# Binder side chains at the surface of an actinomycete phosphatidylethanolamine-binding protein

Target, phosphatidylethanolamine-binding protein from Actinomycetes (possibly a single domain): MTGQPRGGIRMRSNDFDDHRTLPRWCGKDEGNRPPALEWDGVPEGTAELALICEDPDAPGGNFLHWLVSAIPPSTRGLGGGAELPPDAVEHRNDFGRRGWDGPRPPAGDQPHRYFFRLYAVSRPLRLTAESTSDDLRDALHGAELAHGDLVGLYQR

Starting binder: MSAEEKENLGYSDEELADVIRYYFSGLIKKGKNDELVEKVIEKFSHYEDKELYERIIRVMKKML

In silico complex, binder last:
Amino acid sequence: MTGQPRGGIRMRSNDFDDHRTLPRWCGKDEGNRPPALEWDGVPEGTAELALICEDPDAPGGNFLHWLVSAIPPSTRGLGGGAELPPDAVEHRNDFGRRGWDGPRPPAGDQPHRYFFRLYAVSRPLRLTAESTSDDLRDALHGAELAHGDLVGLYQR
Amino acid sequence: MSAEEKENLGYSDEELADVIRYYFSGLIKKGKNDELVEKVIEKFSHYEDKELYERIIRVMKKML
């Protein structure tokens, strides 16, 4: 939480520090709840926010745990029991369910990194619940105004 | 029987599906079903148990 944020948005959590362990209750087999996320620095001109959580350390490649799009620009946090804004869209994750499914890295692996990223965009992304993380990345081209990230660790 | 085969005999079908998704999400997303089947069978190689093989195939059909 020091220095300038790399993408202009500062993300933080009351539940874990950047590059530190996520609470156990975030795990898919434990409580299966997303951690509390908060942010500031959303630029003027933002039409929409999108929030994603991916595990790039999964053997199958980037594993999508959570994608929420159509988040109003005035929103300053998600997770931790907060209600989702009414028009926000929860996407199908890589376990095949909509919304959050928590970490379940193979037992015995070194900790996996769970990247929480928030994107502020200049125009609506027009994604649906069946749009993928690749669809998000494609839609960001030419539209991204700022981003923020926060990394949690989880091991079984 | 390998240690992985013994472990997978203890999984529910849903747990086995989650394991397959975690290891092979890239192939699933790309729709490379023939390669996916080959890789899943390879990962669970040494199954001389027809029931385990048929269970894996059944689980994969539901996933795909």

All structures and outcomes here are model-based predictions, and none has been tested by experiment.

## Along binder helix 2

Step 1 changes the starting binder, the first baseline, by Ile28→Leu and Lys30→Asn. Neither original residue touches the target steadily. For this pair, predicted binding gets much worse. The variant has no reliable bound position, which lost contacts do not explain. Asparagine favors helices less than lysine and may unsettle helix 2, but neither change is tested alone.

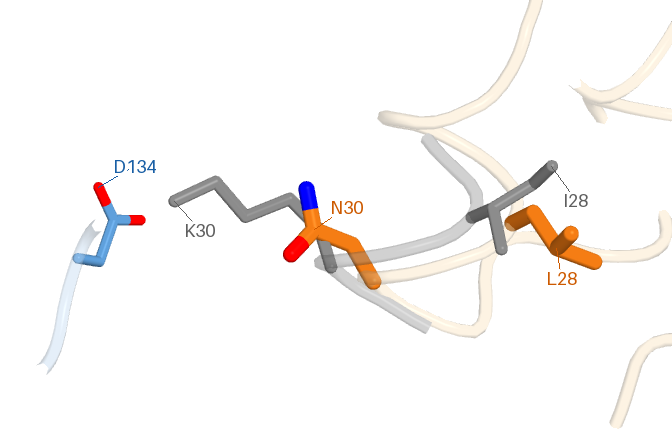
Ile28→Leu and Lys30→Asn overlaid on the baseline pose with target Asp134, showing old side chains in gray, new ones in orange and target residues in blue. Here and below, any dashes link polar atoms that lie close in one sampled model; a bond that most other predictions lack is treated as absent in the text.

Step 2 makes Glu14→Ala, at a residue that forms a salt bridge with target Arg97. In simulations of the complex, the variant is predicted to bind far less favorably than the baseline, and its placement is uncertain. Alanine cannot pair with arginine, so the missing charge is the likely cause.

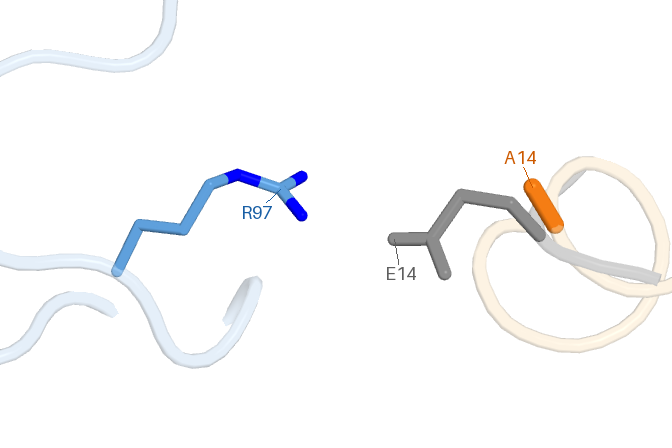
Glu14→Ala overlaid on the baseline pose with target Arg97.

Step 3 combines Asp18→Arg and Tyr23→Phe. Asp18 forms salt bridges with target Lys28 and Arg97 and rests against Lys28 and Phe95. Tyr23 lies against target Pro59 and Pro106 and shares a backbone hydrogen bond with Gly60. The predicted outcome is a large loss, with no dependable pose. Phenylalanine keeps the ring and backbone, so the stronger suspect is arginine, which would face two positive target residues.

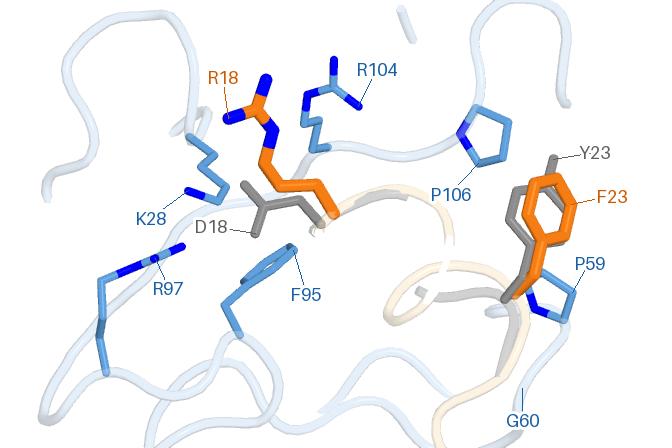
Asp18→Arg and Tyr23→Phe overlaid on the baseline pose with target Lys28, Pro59, Gly60, Phe95, Arg97 and Pro106.

Step 4 is Lys29→Gln. The lysine lies along target Asp94, forms a salt bridge with it and hydrogen-bonds to the backbone of target Asn62. With this change, modelled binding gets much worse, and no clear arrangement emerges. Glutamine can donate hydrogen bonds but is neutral, which suggests that the positive charge matters.

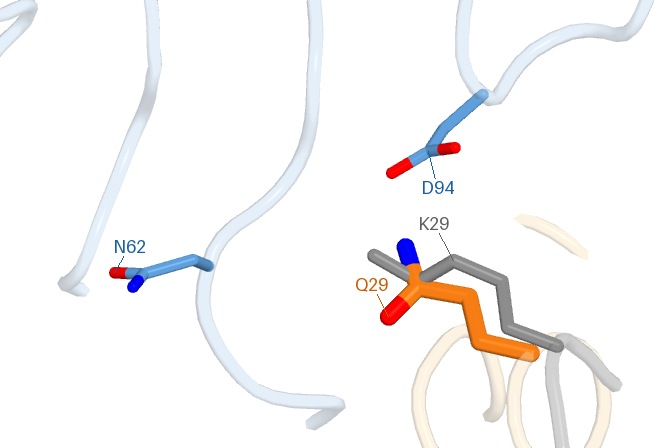
Lys29→Gln overlaid on the baseline pose with target Asn62 and Asp94.

## Outlying positions and the first helix

Step 5 introduces Asp34→Glu in helix 3 and His46→Glu in a loop, both without steady target contacts. The variant is predicted to bind more favorably and becomes the baseline. Neither glutamate engages the target, but binder Tyr22 now meets target Phe95, and binder Ser25 hydrogen-bonds to the backbone of target Gly60. The benefit seems indirect, perhaps through a steadier fold, and cannot be assigned to either change.

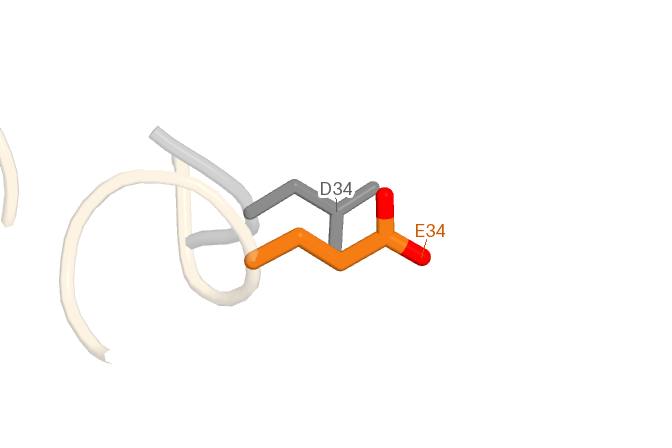
Asp34→Glu, with no target residue near enough to draw.

Step 6 pairs Glu7→Asp in helix 1 with Glu14→Ala. Glu7 has no steady partner, while Glu14 bridges to target Arg97. The computed outcome is a loss. Neither new residue holds a target contact, and binder Asp18 also loses its bridge to Arg97. The backbone hydrogen bond with target Gly60 passes from binder Tyr23 to Tyr22. As in step 2, releasing Arg97 is a plausible cause, though Asp7 may contribute.

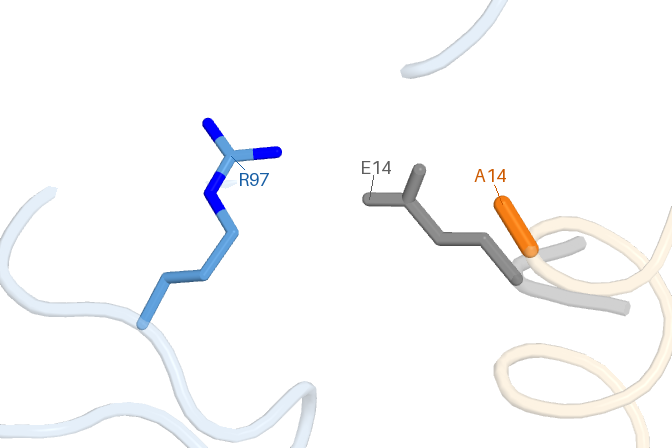
Glu14→Ala with target Arg97.

## Around target Lys28, Asp94 and Arg97

Step 7 makes Asp18→Ala and Phe24→Leu. Asp18 pairs with target Lys28 and Arg97, whereas Phe24 only grazes target Gly60. Here, predicted binding gets much worse, and the binder cannot be placed with confidence. Alanine can form neither salt bridge, a likely cost, although the smaller leucine could also disturb the binder's own packing.

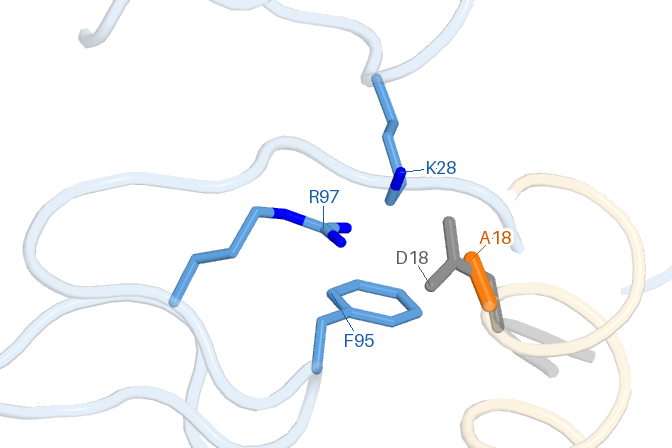
Asp18→Ala overlaid on the baseline pose with target Lys28, Phe95 and Arg97.

Step 8 combines Asp18→Val, at the same doubly bridged position, with Val19→Trp, at a residue that just brushes target Arg104. In simulations, the variant is predicted to bind far less favorably than the baseline and has no trustworthy pose. Valine offers no charge to target Lys28 or Arg97, and the bulky tryptophan may add crowding.

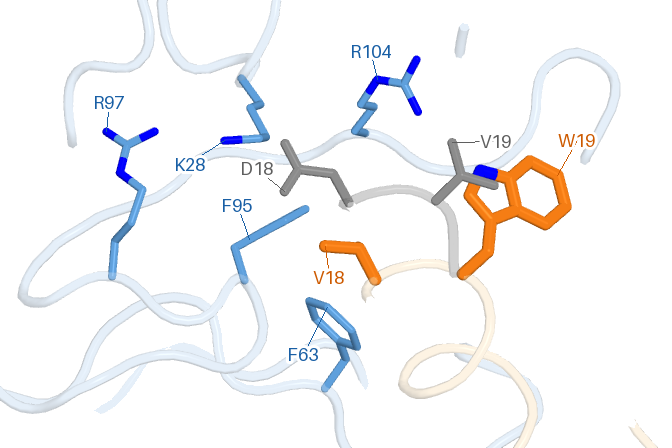
Asp18→Val and Val19→Trp with target Lys28, Phe63, Phe95, Arg97 and Arg104.

Step 9 introduces Glu7→Tyr and Lys29→Ser. Glu7 lacks a steady contact, and Lys29 engages target Asp94 and the Asn62 backbone. The predicted outcome is a large loss. Ser29 holds neither partner, probably because it is short and neutral. Tyr7 grazes target Arg104, and binder Asn8 gains a backbone hydrogen bond to that arginine, but these evidently do not compensate.

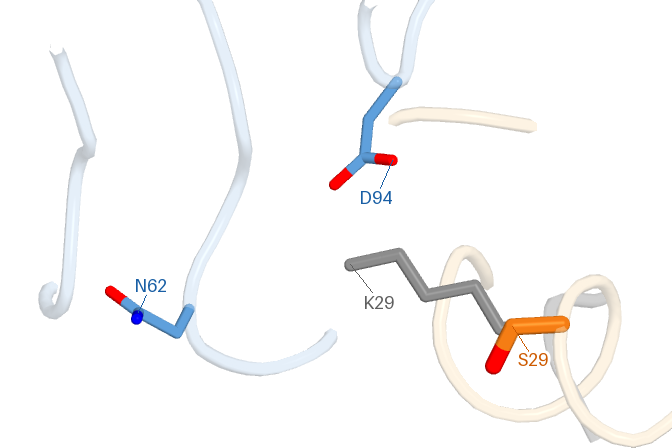
Lys29→Ser with target Asn62 and Asp94.

Step 10 makes Asp18→Glu and Arg21→Val. Both original residues rest on target Phe95, and Asp18 also makes its two salt bridges. With these changes, computed binding gets much worse, leaving the pose unresolved. The longer glutamate may misplace the negative charge, while valine may be too short to cover Phe95 and suits a helix poorly. This step cannot separate the two effects.

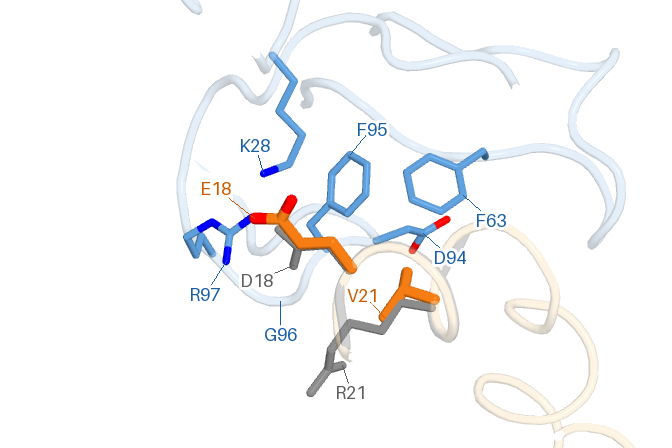
Asp18→Glu and Arg21→Val overlaid on the baseline pose with target Lys28, Phe95 and Arg97.

Step 11 pairs Glu7→Lys, still at a position without a steady partner, with Lys29→His, at the contact with target Asp94 and Asn62. The modelled variant binds less favorably than the baseline. Lys7 finds no lasting contact, and binder Tyr22 gains a backbone hydrogen bond with target Gly60. His29 hydrogen-bonds to Asp94 but loses the salt bridge and the Asn62 contact. Mostly neutral histidine may thus be a partial substitute for lysine, though the change at position 7 clouds the comparison.

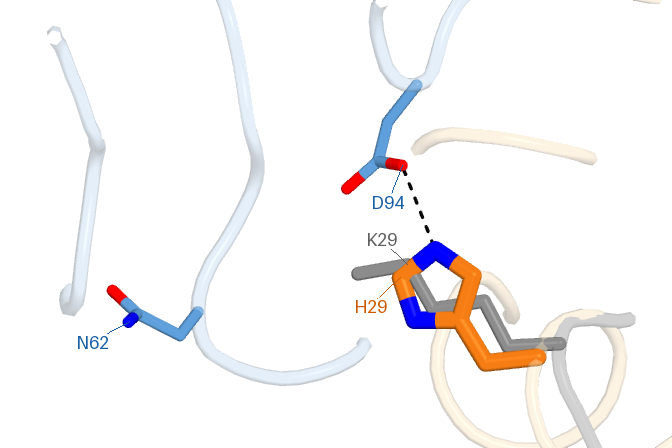
Lys29→His with target Asn62 and Asp94.

## Helix 4 and the middle of helix 2

Step 12 is Lys61→Tyr in helix 4, where the lysine has no steady target contact. The predicted outcome is an improvement, and the variant becomes the baseline. Tyr61 does not engage the target either. Binder Lys29 lies against target Asp94 again, but Ser25 and Lys29 lose their hydrogen bonds to the target backbone. Like charges also draw close, binder Glu15 to target Asp29 and binder Arg21 to target Arg97. These mixed shifts do not explain the gain.

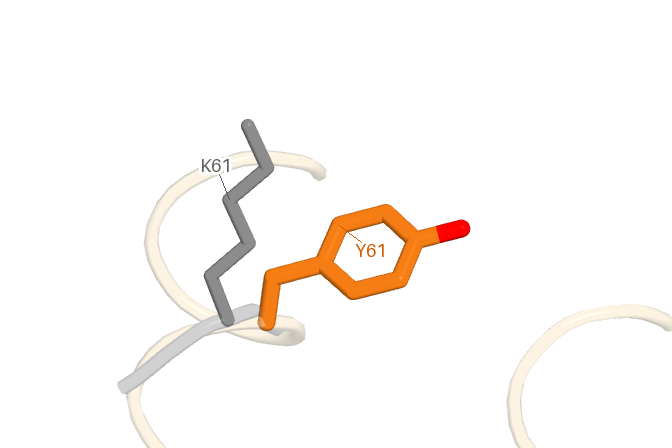
Lys61→Tyr, with no target residue near enough to draw.

Step 13 makes Asp18→Glu alone, at the residue touching target Lys28, Phe95 and Arg97. For this change, predicted binding gets much worse, and no convincing pose is found. The charge is unchanged and the side chain is just one methylene longer, so the site appears to need aspartate's particular geometry. This change could by itself account for step 10.

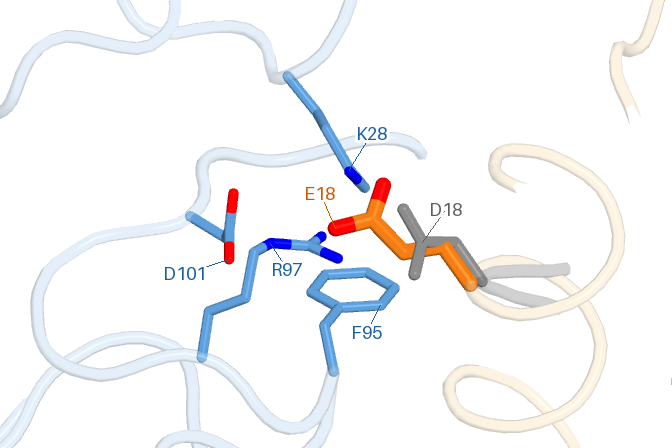
Asp18→Glu overlaid on the baseline pose with target Lys28, Phe95, Arg97 and Asp101.

Step 14 combines Tyr22→Phe and Gly26→Trp. Tyr22 hydrogen-bonds to Asp55 and His112 on the target's strands, and nestles among target Ala58, Pro59, Phe63, Phe95, Pro105 and Pro106. Gly26 lightly touches target Gly60. The variant is expected to bind far less favorably than the baseline and cannot be positioned reliably. Phenylalanine lacks the hydroxyl for those hydrogen bonds, and tryptophan may collide with the Gly60 loop. Either could be responsible.

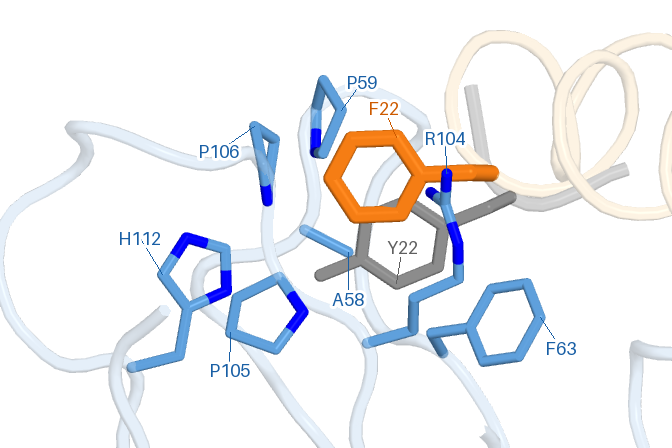
Tyr22→Phe overlaid on the baseline pose with target Ala58, Pro59, Phe63, Pro105, Pro106 and His112.

## The amino-terminal edge of the interface

Step 15 is Glu7→Asn. In the current baseline, Glu7 forms a salt bridge with target Arg156. The computed outcome is a large loss. Asn7 has no steady contact, and binder Lys29 regains its hydrogen bond to target Asn62 while no longer resting on Asp94. The shorter, neutral side chain probably costs the Arg156 pairing and may weaken helix 1. Replacing Glu7 could therefore have contributed in steps 6, 9 and 11, although the bridge is not steady in that earlier baseline.

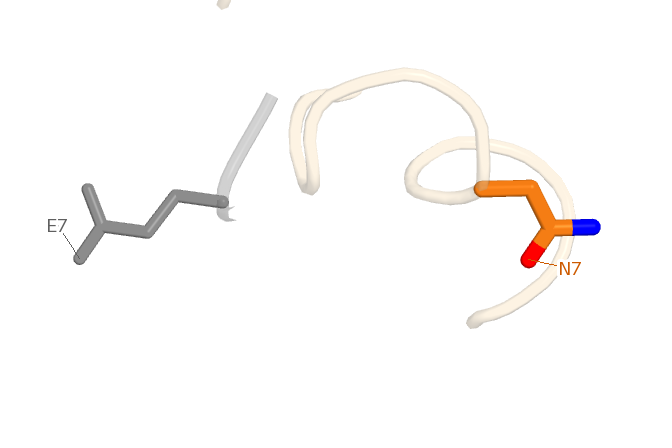
Glu7→Asn with the baseline binder overlaid on the variant's pose, and no target residue near enough to draw.

Step 16 introduces Tyr11→Lys and Gly26→Ala. Tyr11, in a loop, hydrogen-bonds to target Asp29 and Arg104 and lies against the latter, while Gly26 skims target Gly60. With this pair, predicted binding stays about where it was, and the baseline is retained. Lys11 gives up those bonds and sits near the like-charged Arg104, and Ala26 still skims Gly60. Binder Ser25 gains contact with target Asp94, while Tyr22 loses target Pro105 and Tyr23 its bond to Gly60. Both changes may be tolerated, or alanine's helix preference and the easing of binder Glu15 away from target Asp29 may offset the losses.

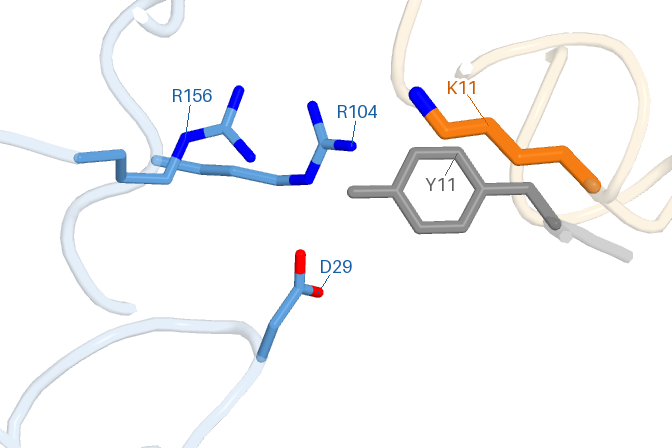
Tyr11→Lys with target Asp29, Arg104 and Arg156.

Step 17 makes Asn8→Phe in helix 1 and Arg58→Lys in helix 4, neither of which has a steady target contact. In simulations, the variant is predicted to bind more favorably, and it becomes the baseline. The new residues also lack lasting contacts. Binder Ser25 recovers its hydrogen bond to the backbone of target Gly60, and Tyr22 loses contact with target Pro105. A subtle reseating of helix 2 may help, but neither change can be credited alone.

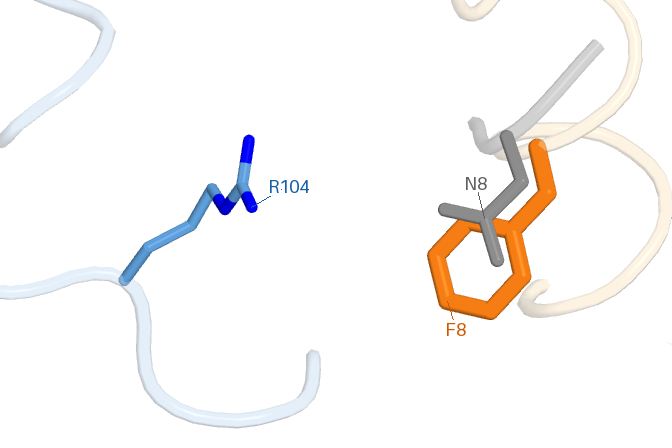
Asn8→Phe with target Arg104.

## The resulting design

The best design comes from step 17 and carries Asn8→Phe, Asp34→Glu, His46→Glu, Arg58→Lys and Lys61→Tyr. It is predicted to bind far better than the starting binder, with a confidently modelled interface.

Its sequence: MSAEEKEFLGYSDEELADVIRYYFSGLIKKGKNEELVEKVIEKFSEYEDKELYERIIKVMYKML

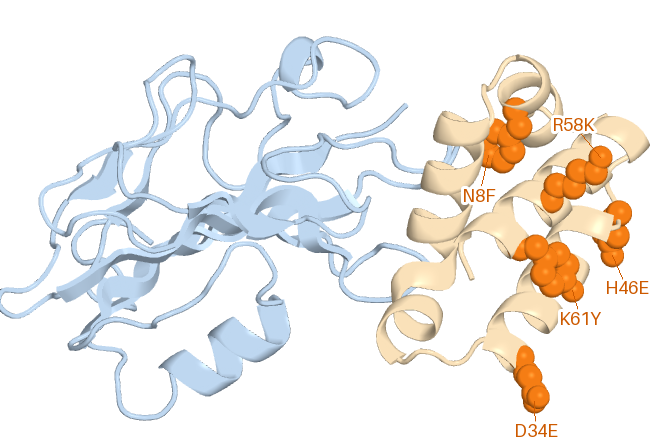
The whole complex, with the target in pale blue, the binder in pale orange and side chains that differ from the start as orange spheres.

## What the target wants from a binder

The predictions favor a helix with a central tyrosine and charged residues on either side. Binder Tyr22 sits among target Ala58, Pro59, Phe63, Phe95 and Pro106 and hydrogen-bonds to Asp55 and His112. Its ring and hydroxyl both look worth keeping, although it is never changed alone. Binder Arg21 covers target Phe95, and Tyr23 covers Pro59. Binder Tyr23, Ser25 and Gly26 hydrogen-bond to the backbone of target Gly60, a close approach that appears to call for a small residue at position 26, such as glycine or perhaps alanine.

Single changes give the firmest evidence. They favor aspartate at binder position 18, facing target Lys28 and Arg97, where even glutamate is predicted to be costly. They also favor glutamate at 14 near target Arg97, lysine at 29 for target Asp94, and glutamate at 7 for target Arg156, although the Glu14 bridge is not a steady contact in the best design.

The changes to avoid are those that neutralize, reverse or resize these charged side chains, and probably those that add bulk beside the target's Gly60 loop. All the predicted gains come from positions without steady target contacts, though step 1 shows that such positions can also be sensitive. The modelling therefore favors preserving the contact face and refining the binder around it.